# Mutating an antibody Fv against a HigA family antidote protein

The target is an addiction module antidote protein of the HigA family, from Desulfarculaceae.

Target sequence: MYQKETPHPMHPGHVLLDQYLLPQQETISRLARRMKVPQGMLQRVVNGESPLCRALAHKLAQHYDQPVDYWLRLQVRYDQ

Starting Fv, numbered sequentially along each chain: VH: EVQLVESGGGLVKPGGSLKLSCAASGFTFSSYHMSWVRQTPEKRLEWVAMINLRGTRKYYPDSVKGRFTISRDNAKNTLYLQMSSLRSEDTAMYYCARADSFFHPAYWGQGTLVTVSS VL: DIQMTQSPASQSASLGESVTITCLASQTILFFLAWYQQKPGKSPQLLIYAADYLADGVPSRFSGSGSGTKFSFKISSLQAEDFVSYYCQQATPYGSTFGGGTKLEIK

This is the structural model for those sequences.
Amino acid sequence: MYQKETPHPMHPGHVLLDQYLLPQQETISRLARRMKVPQGMLQRVVNGESPLCRALAHKLAQHYDQPVDYWLRLQVRYDQ
Amino acid sequence: EVQLVESGGGLVKPGGSLKLSCAASGFTFSSYHMSWVRQTPEKRLEWVAMINLRGTRKYYPDSVKGRFTISRDNAKNTLYLQMSSLRSEDTAMYYCARADSFFHPAYWGQGTLVTVSS
Amino acid sequence: DIQMTQSPASQSASLGESVTITCLASQTILFFLAWYQQKPGKSPQLLIYAADYLADGVPSRFSGSGSGTKFSFKISSLQAEDFVSYYCQQATPYGSTFGGGTKLEIK
């Protein structure tokens, strides 16, 4: 238990899970296959264990038809 | 320099139809999610439609689903809202808005008034 | 649909005072909350996005905070032009909801 008063920023992988995967009932394995990325790499990001790198940000933005800046800014916010 | 100009509002009878347009300039239109937001006479703000970059995904609240259709023409830098089966509670100022990267309407037009009345 | 409960509906205050407006979400919205100002006869203008980031050109007397379900918006050292209406708004990739608004009136 940390005694810090600063908020815990939300990892971009948690945002991917909460805002995209769960609402659409999409699995990590299916998303990884569609984006042609390693499933283990995607799983670690979703678990908050690895950063959402620039290459993954571009693949997610292309897959979801959104600005890549969405994912990049989520990682920047988390790293603050 | 971002400009959004709505048009096509007016007076319409209940059950009628109306198509709103929004001319966009000063930015790369195809790079942004777009939305329509209305403000009722009671000053409540209600989101009524959202569309992704390519126009392949469209979202509506239950209050207008099945009656309103958002569309975009990226070659013409124009956003549309086709409204049908209009009701008196659809009376509002309709704003075109450009979403920021987190989907918040960040730039708004001046609005076009739709009045649904006998 | 996610409900946003904004309070108070109206607030009186004097020049130079500080006020705080609150929005409660019916379920977690993480940090995806914005605050808007609307002057009479004008369209809303974005002040705060992602809960606590100031939009470009917005004076530093405006601030936002919170995450999850409870969010606050504060105006420090109220100026005459601040006595207008304010709205919170949550957004997801699938839709959005506005709070009911707060009209700020000069005492």

All structures and binding effects described here are computed predictions, not measurements.

## Step 1: light F32R

Light Phe32, in CDR-L1, rests against target Val15, Gln19 and Leu74. With arginine in its place, the variant is predicted to bind far worse, and the parent sequence stands.

The variant cannot be placed reliably on the target, so its contacts are unknown. A charged side chain is probably a poor substitute for a ring lying against valine and leucine.

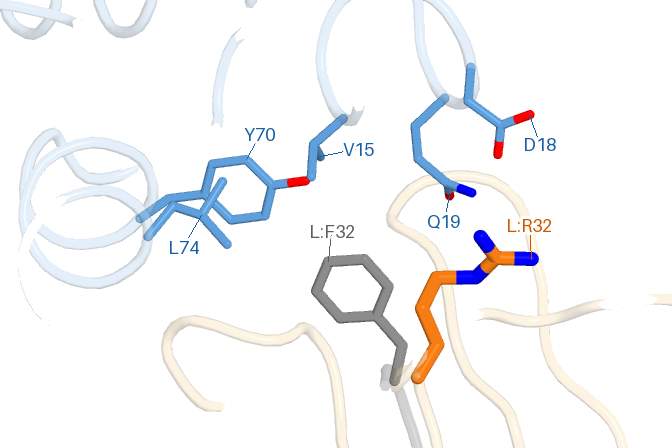
Light F32R is laid onto the earlier design's pose near target Val15, Asp18, Gln19, Tyr70 and Leu74, with the old side chain gray, the new one orange and target residues blue. These views use one predicted model apiece and draw its polar contacts as dashes; only those that persist from model to model count as bonds in the text.

## Step 2: heavy H33Q, N52G and R57K

Heavy His33, in CDR-H1, lies against target Gln66. In CDR-H2, Asn52 hydrogen-bonds to target Asp65, and Arg57 grazes target His63. Together, the three mutations enhance predicted binding, and all enter the parent sequence.

Heavy Gln33 has no stable contact and Gly52 only brushes target Asp65, but heavy Lys57 packs against target Tyr64 and Asp65. The backbone at heavy positions 53, 55 and 57 gains hydrogen bonds to that aspartate, while a few contacts elsewhere lapse. Glycine may let the loop wrap around it more closely, though no single mutation can take the credit.

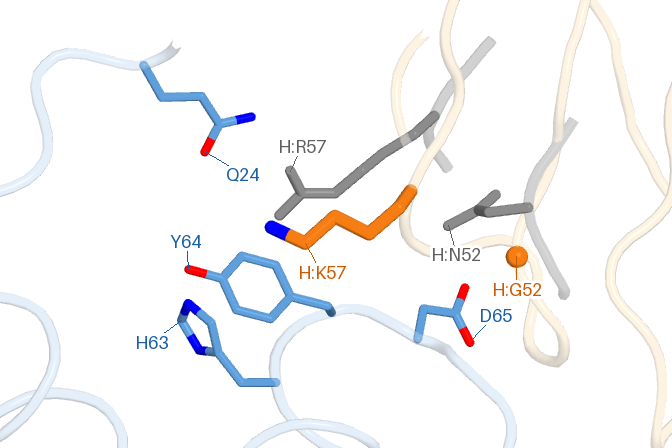
Heavy R57K and N52G are shown with target Gln24, His63, Tyr64 and Asp65.

## Step 3: heavy A99I

Heavy Ala99, in CDR-H3, makes no lasting contact with the target. Modelled binding by the A99I variant surpasses that of the parent sequence, so isoleucine is kept.

The new side chain only just reaches target Tyr70, which hardly explains the gain. Its bulk might fill space or steady the loop.

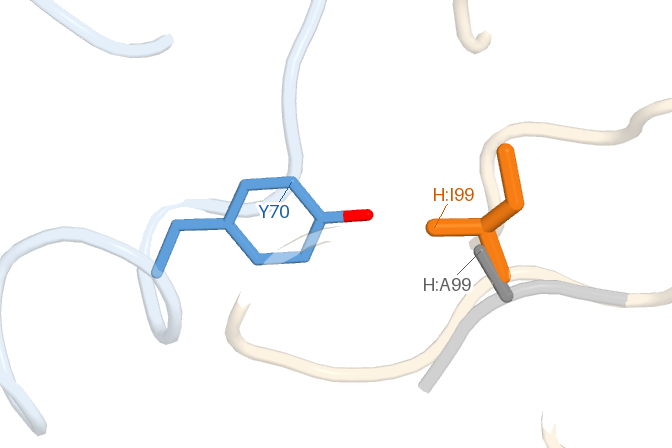
Heavy A99I is shown beside target Tyr70.

## Step 4: heavy Q33H

In the current parent sequence, heavy Gln33 packs against target Tyr70 and hydrogen-bonds to it. Here is how restoring histidine turns out: the variant is predicted to bind far worse, and glutamine stays.

Heavy His33 trades those contacts for packing against target Gln66 and a hydrogen bond to the target Asp65 backbone. Heavy Lys57 also loses target Tyr64, and light Tyr94 loses its packing with target Tyr20. This reversal isolates one mutation from step 2 and suggests that glutamine matters in this background, probably by engaging target Tyr70.

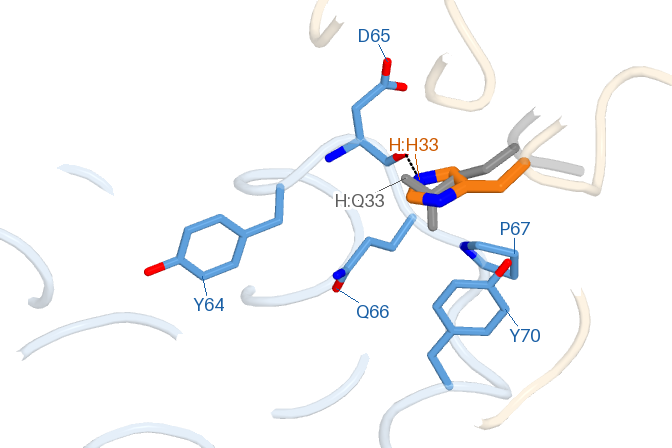
Heavy Q33H is shown with target Tyr64, Asp65, Gln66, Pro67 and Tyr70.

## Step 5: heavy L53K

Heavy Leu53, in CDR-H2, holds target Asp65 through backbone hydrogen bonds and leans on target Gln66 and Pro67. Computed binding is greatly diminished by L53K, which is dropped.

Lysine keeps those bonds and adds one to the target Gln66 backbone, but no longer packs against Pro67. The extra polar contact apparently cannot replace leucine's nonpolar fit.

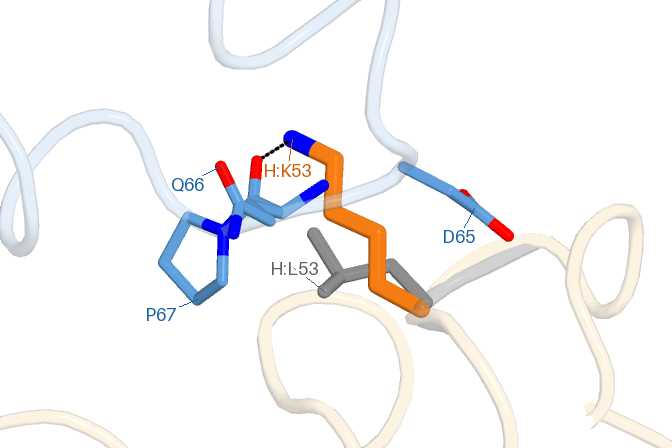
Heavy L53K is shown with target Asp65, Gln66 and Pro67.

## Step 6: light Y53L

Light Tyr53, in CDR-L2, lies against target Arg77. Predicted binding by the Y53L variant resembles that of the parent sequence, which keeps tyrosine.

Leucine makes only glancing contact with the arginine, so the ring's packing seems to contribute little.

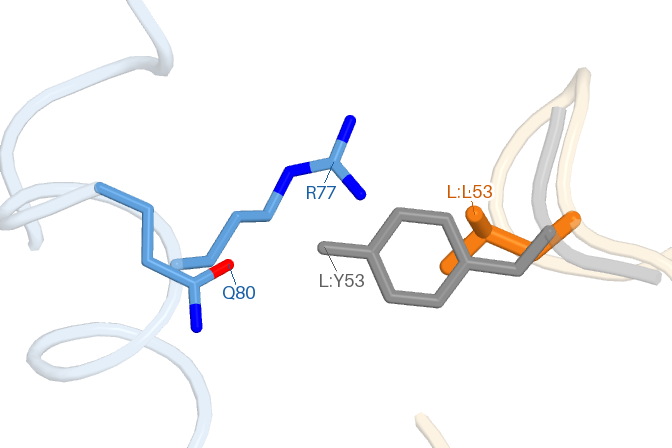
Light Y53L is shown with target Arg77 and Gln80.

## Step 7: heavy R54K

Heavy Arg54, in CDR-H2, packs against target Asp65, forms a salt bridge and a backbone hydrogen bond with it, and also bonds to the target Gln62 backbone. The lysine variant is expected to bind about as well, and it is not adopted.

Only the backbone bond to target Asp65 survives. The main chain may matter more here than the salt bridge, which often adds little when it must compete with water.

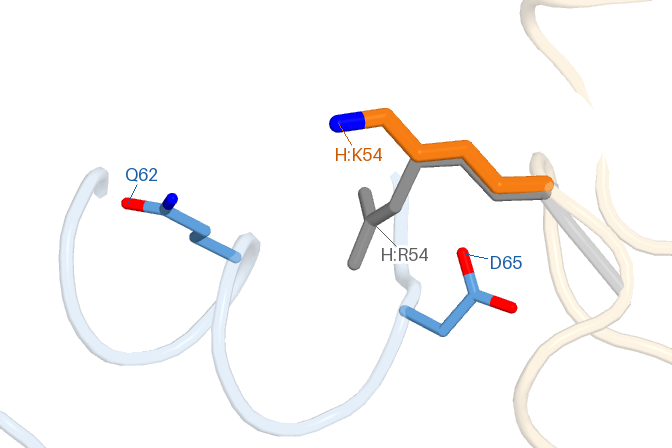
Heavy R54K is shown with target Gln62 and Asp65.

## Step 8: heavy F103L

Heavy Phe103, in CDR-H3, sits against target Tyr70. Modelled binding is enhanced by F103L, and the mutation is carried forward.

Leucine still meets that tyrosine, while neighbouring heavy Phe102 now reaches target Arg77. A smaller hydrophobic side chain may let the loop settle more comfortably.

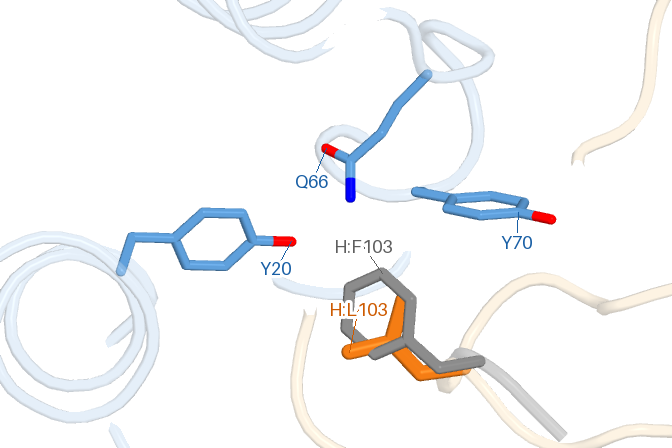
Heavy F103L is shown with target Tyr20, Gln66 and Tyr70.

## Step 9: heavy S101V

Heavy Ser101, in CDR-H3, touches target Tyr70 and Arg73 and hydrogen-bonds to the latter. Computed binding by the S101V variant is similar to that of the parent sequence, so serine remains.

Valine retains only the packing against target Arg73, and heavy Phe102 loses target Arg77. Neither the serine's hydrogen bond nor the contact gained in step 8 appears essential.

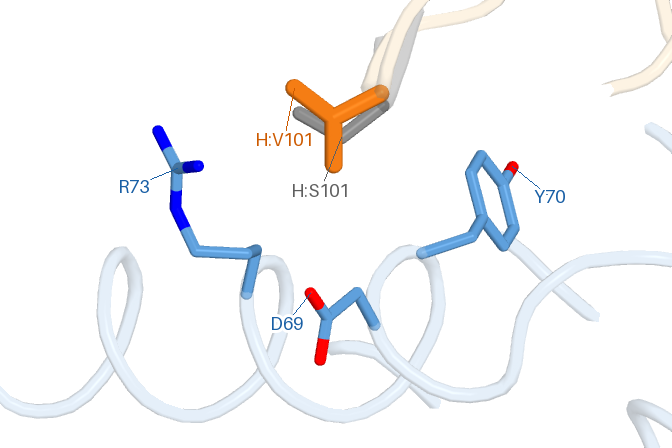
Heavy S101V is shown with target Asp69, Tyr70 and Arg73.

## Step 10: heavy F102N

Heavy Phe102, in CDR-H3, lies across Arg73, Leu74 and Arg77 on a target helix. The prediction for the asparagine variant is weaker binding, and it is set aside.

Asparagine finds no consistent partner, although light Phe32 picks up target Tyr70. A short polar side chain presumably cannot cover the leucine and the arginines' hydrocarbon stems as the ring does.

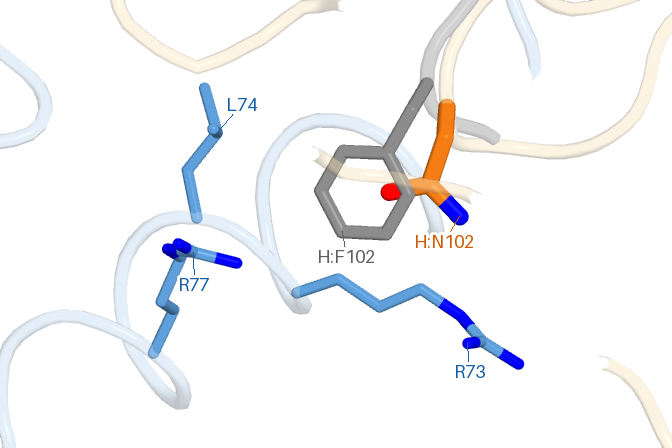
Heavy F102N is shown with target Arg73, Leu74 and Arg77.

## Step 11: heavy L53E, R54W and T56E

Heavy Leu53, Arg54 and Thr56 all hydrogen-bond to target Asp65 from CDR-H2. The leucine also touches target Gln66 and Pro67, and the arginine target Gln62. The combination sharply diminishes predicted binding, and none of it is kept.

Heavy Glu53 loses target Pro67. Heavy Trp54 packs against target Ala61, Gln62 and Asp65 without a salt bridge, and heavy Glu56 brings a negative charge close to that aspartate. Repulsion and the loss of leucine are both plausible causes, but this step cannot separate them.

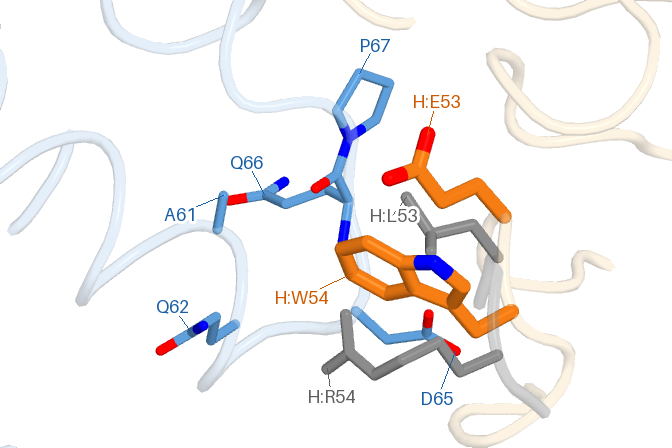
Heavy R54W and L53E are shown with target Ala61, Gln62, Asp65, Gln66 and Pro67.

## Step 12: heavy D100Y and S101N, light Y94F

In CDR-H3, the heavy Asp100 backbone hydrogen-bonds to target Tyr70, and heavy Ser101 contacts target Tyr70 and Arg73. Light Tyr94, in CDR-L3, rests on target Tyr20, Pro23 and Gln24 and bonds to the Tyr20 backbone. Modelled binding by the triple variant resembles that of the parent sequence, which is left unchanged.

Heavy Tyr100 hydrogen-bonds to target Asp69 and packs against Arg73, while heavy Asn101 keeps a bond to that arginine. Light Phe94 preserves the ring's packing without the hydrogen bond. These positions may be tolerant, or gains and losses may cancel.

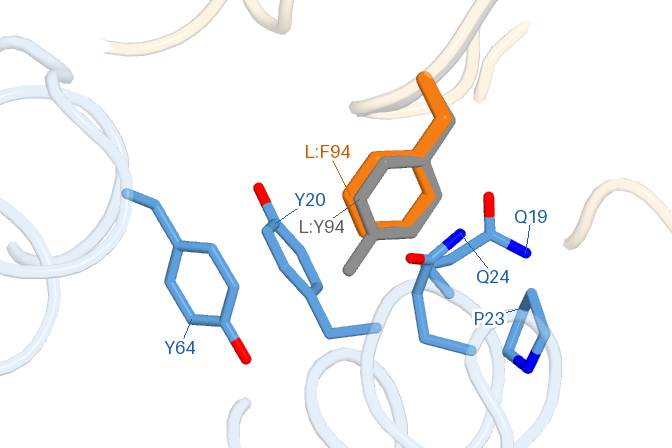
Light Y94F is shown with target Gln19, Tyr20, Pro23, Gln24 and Tyr64.

## Step 13: heavy G55N and D100P, light P93V

Heavy Gly55 and Asp100 use their backbones to hydrogen-bond to target Asp65 and Tyr70, respectively. Light Pro93, in CDR-L3, meets target Gln19 and Tyr20. With all three replaced, the variant is predicted to bind worse and is discarded.

Neither new heavy residue holds a contact, and light Val93 keeps only target Tyr20. Heavy Thr56 and Lys57 also lose their backbone bonds to target Asp65. That suggests a distorted CDR-H2, although proline, which lacks a backbone NH, could also disturb CDR-H3.

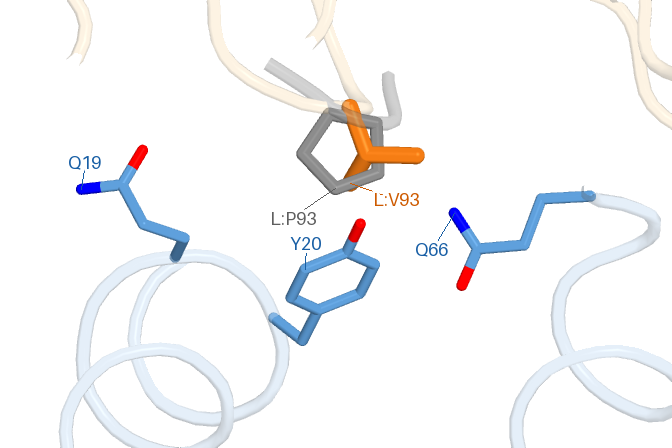
Light P93V is shown with target Gln19, Tyr20 and Gln66.

## Step 14: heavy G55L

Here heavy Gly55, with its backbone bond to target Asp65, is mutated alone. Computed binding is diminished by leucine, so glycine stays.

Heavy Leu55 loses the bond and merely skims the aspartate, and a new bond from heavy Ser101 to target Asp69 does not compensate. Glycine likely permits a turn that other residues adopt less easily, which also fits step 13.

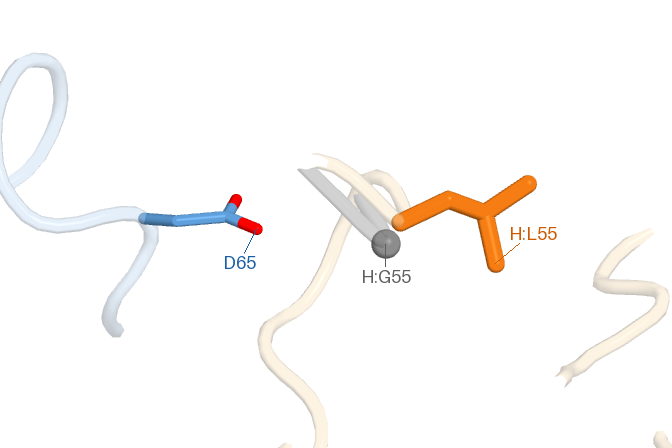
Heavy G55L is shown beside target Asp65.

## Step 15: light L30R

Light Leu30, in CDR-L1, nestles among target Met10, Val15, Asp18 and Gln19. Predicted binding by the L30R variant trails that of the parent sequence, and leucine is retained.

Arginine forms a salt bridge with target Asp18 but packs only against Met10. As in step 1, this patch seems to reward nonpolar coverage over charge.

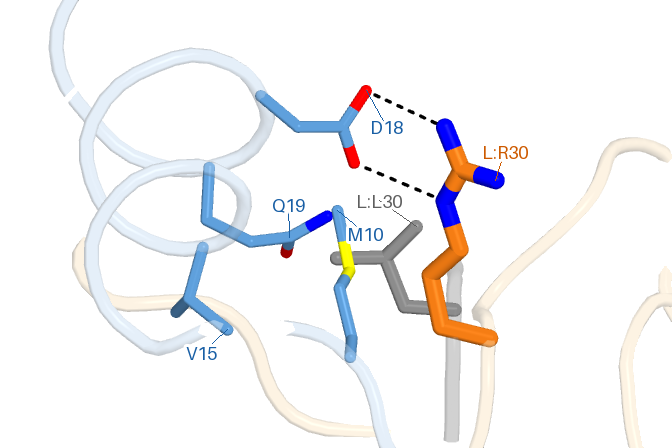
Light L30R is shown with target Met10, Val15, Asp18 and Gln19.

## Step 16: heavy L53W

Heavy Leu53 lies along target Asp65, Gln66 and Pro67, with its backbone bonded to the aspartate. The tryptophan variant is expected to bind far worse, and it is rejected.

Tryptophan touches the same residues and bonds to the target Gln66 backbone, but its own backbone no longer holds Asp65. Heavy Arg54 also loses contacts, though step 7 suggests those are dispensable. The large ring probably displaces the loop, so size appears to matter here as well as hydrophobicity.

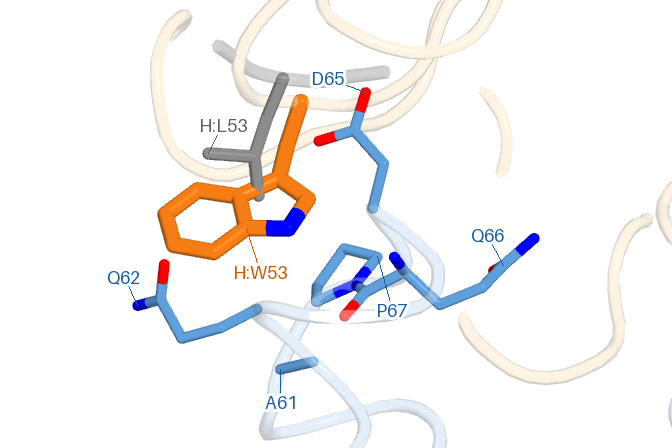
Heavy L53W is shown with target Ala61, Gln62, Asp65, Gln66 and Pro67.

## Step 17: light Y49F

Light Tyr49, a framework residue, scarcely reaches target Arg73. Modelled binding is essentially unaffected by Y49F, which is not taken up.

Phenylalanine has no persistent target contact. Removing the hydroxyl likely costs little because the interaction is already marginal.

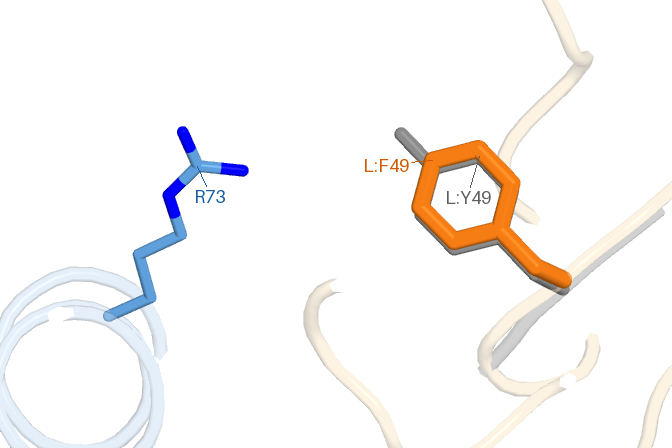
Light Y49F is shown beside target Arg73.

## Step 18: light A50K

Light Ala50, in CDR-L2, sits just within reach of target Arg77. Computed binding by the A50K variant falls below that of the parent sequence, so alanine stays.

Lysine puts a positive charge near that arginine. Heavy Phe102 loses target Arg77, and light Phe31 loses target Leu74. Repulsion, perhaps with crowding, is the likely cause.

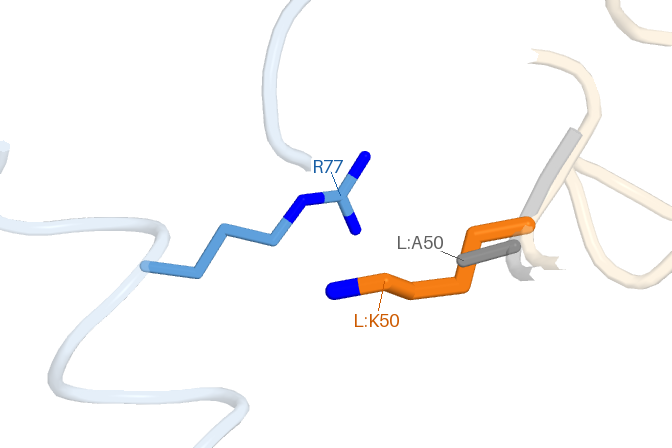
Light A50K is shown beside target Arg77.

## The resulting design

The best design carries heavy H33Q, N52G, R57K, A99I and F103L, with the light chain unchanged. It is predicted to bind far better than the starting Fv, and its interface is modelled with confidence.

Final sequence: VH: EVQLVESGGGLVKPGGSLKLSCAASGFTFSSYQMSWVRQTPEKRLEWVAMIGLRGTKKYYPDSVKGRFTISRDNAKNTLYLQMSSLRSEDTAMYYCARIDSFLHPAYWGQGTLVTVSS VL: DIQMTQSPASQSASLGESVTITCLASQTILFFLAWYQQKPGKSPQLLIYAADYLADGVPSRFSGSGSGTKFSFKISSLQAEDFVSYYCQQATPYGSTFGGGTKLEIK

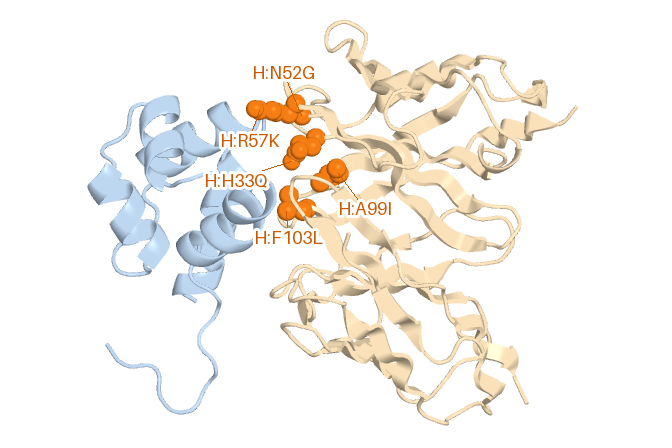
The whole final complex is shown with the target pale blue, the binder pale orange and the side chains that differ from the start as orange spheres.

## What this target wants from a binder

Around target Asp65, the predictions favor a heavy CDR-H2 that offers backbone hydrogen bonds from positions 53 through 57. They prefer leucine at heavy 53 to lysine or tryptophan, and glycine at heavy 55. Heavy Gly52 and Lys57 belong to this arrangement, though neither is tested alone.

At target Tyr70, they favor glutamine at heavy 33 and aliphatic side chains nearby: heavy Leu103 and Ile99, which both pack against the tyrosine in the final model. Across target Met10, Val15, Gln19 and Leu74, they favor hydrophobic coverage by light Leu30, light Phe32 and heavy Phe102. Light Phe31 shares that patch but is untested.

Heavy 54 and 101 and light 49 and 53 tolerate the single mutations tried. The predictions disfavor bulk that disrupts the CDR-H2 backbone bonds, polar or charged replacements for the main hydrophobic contacts, positive charge beside target Arg77 and, less certainly, negative charge beside target Asp65.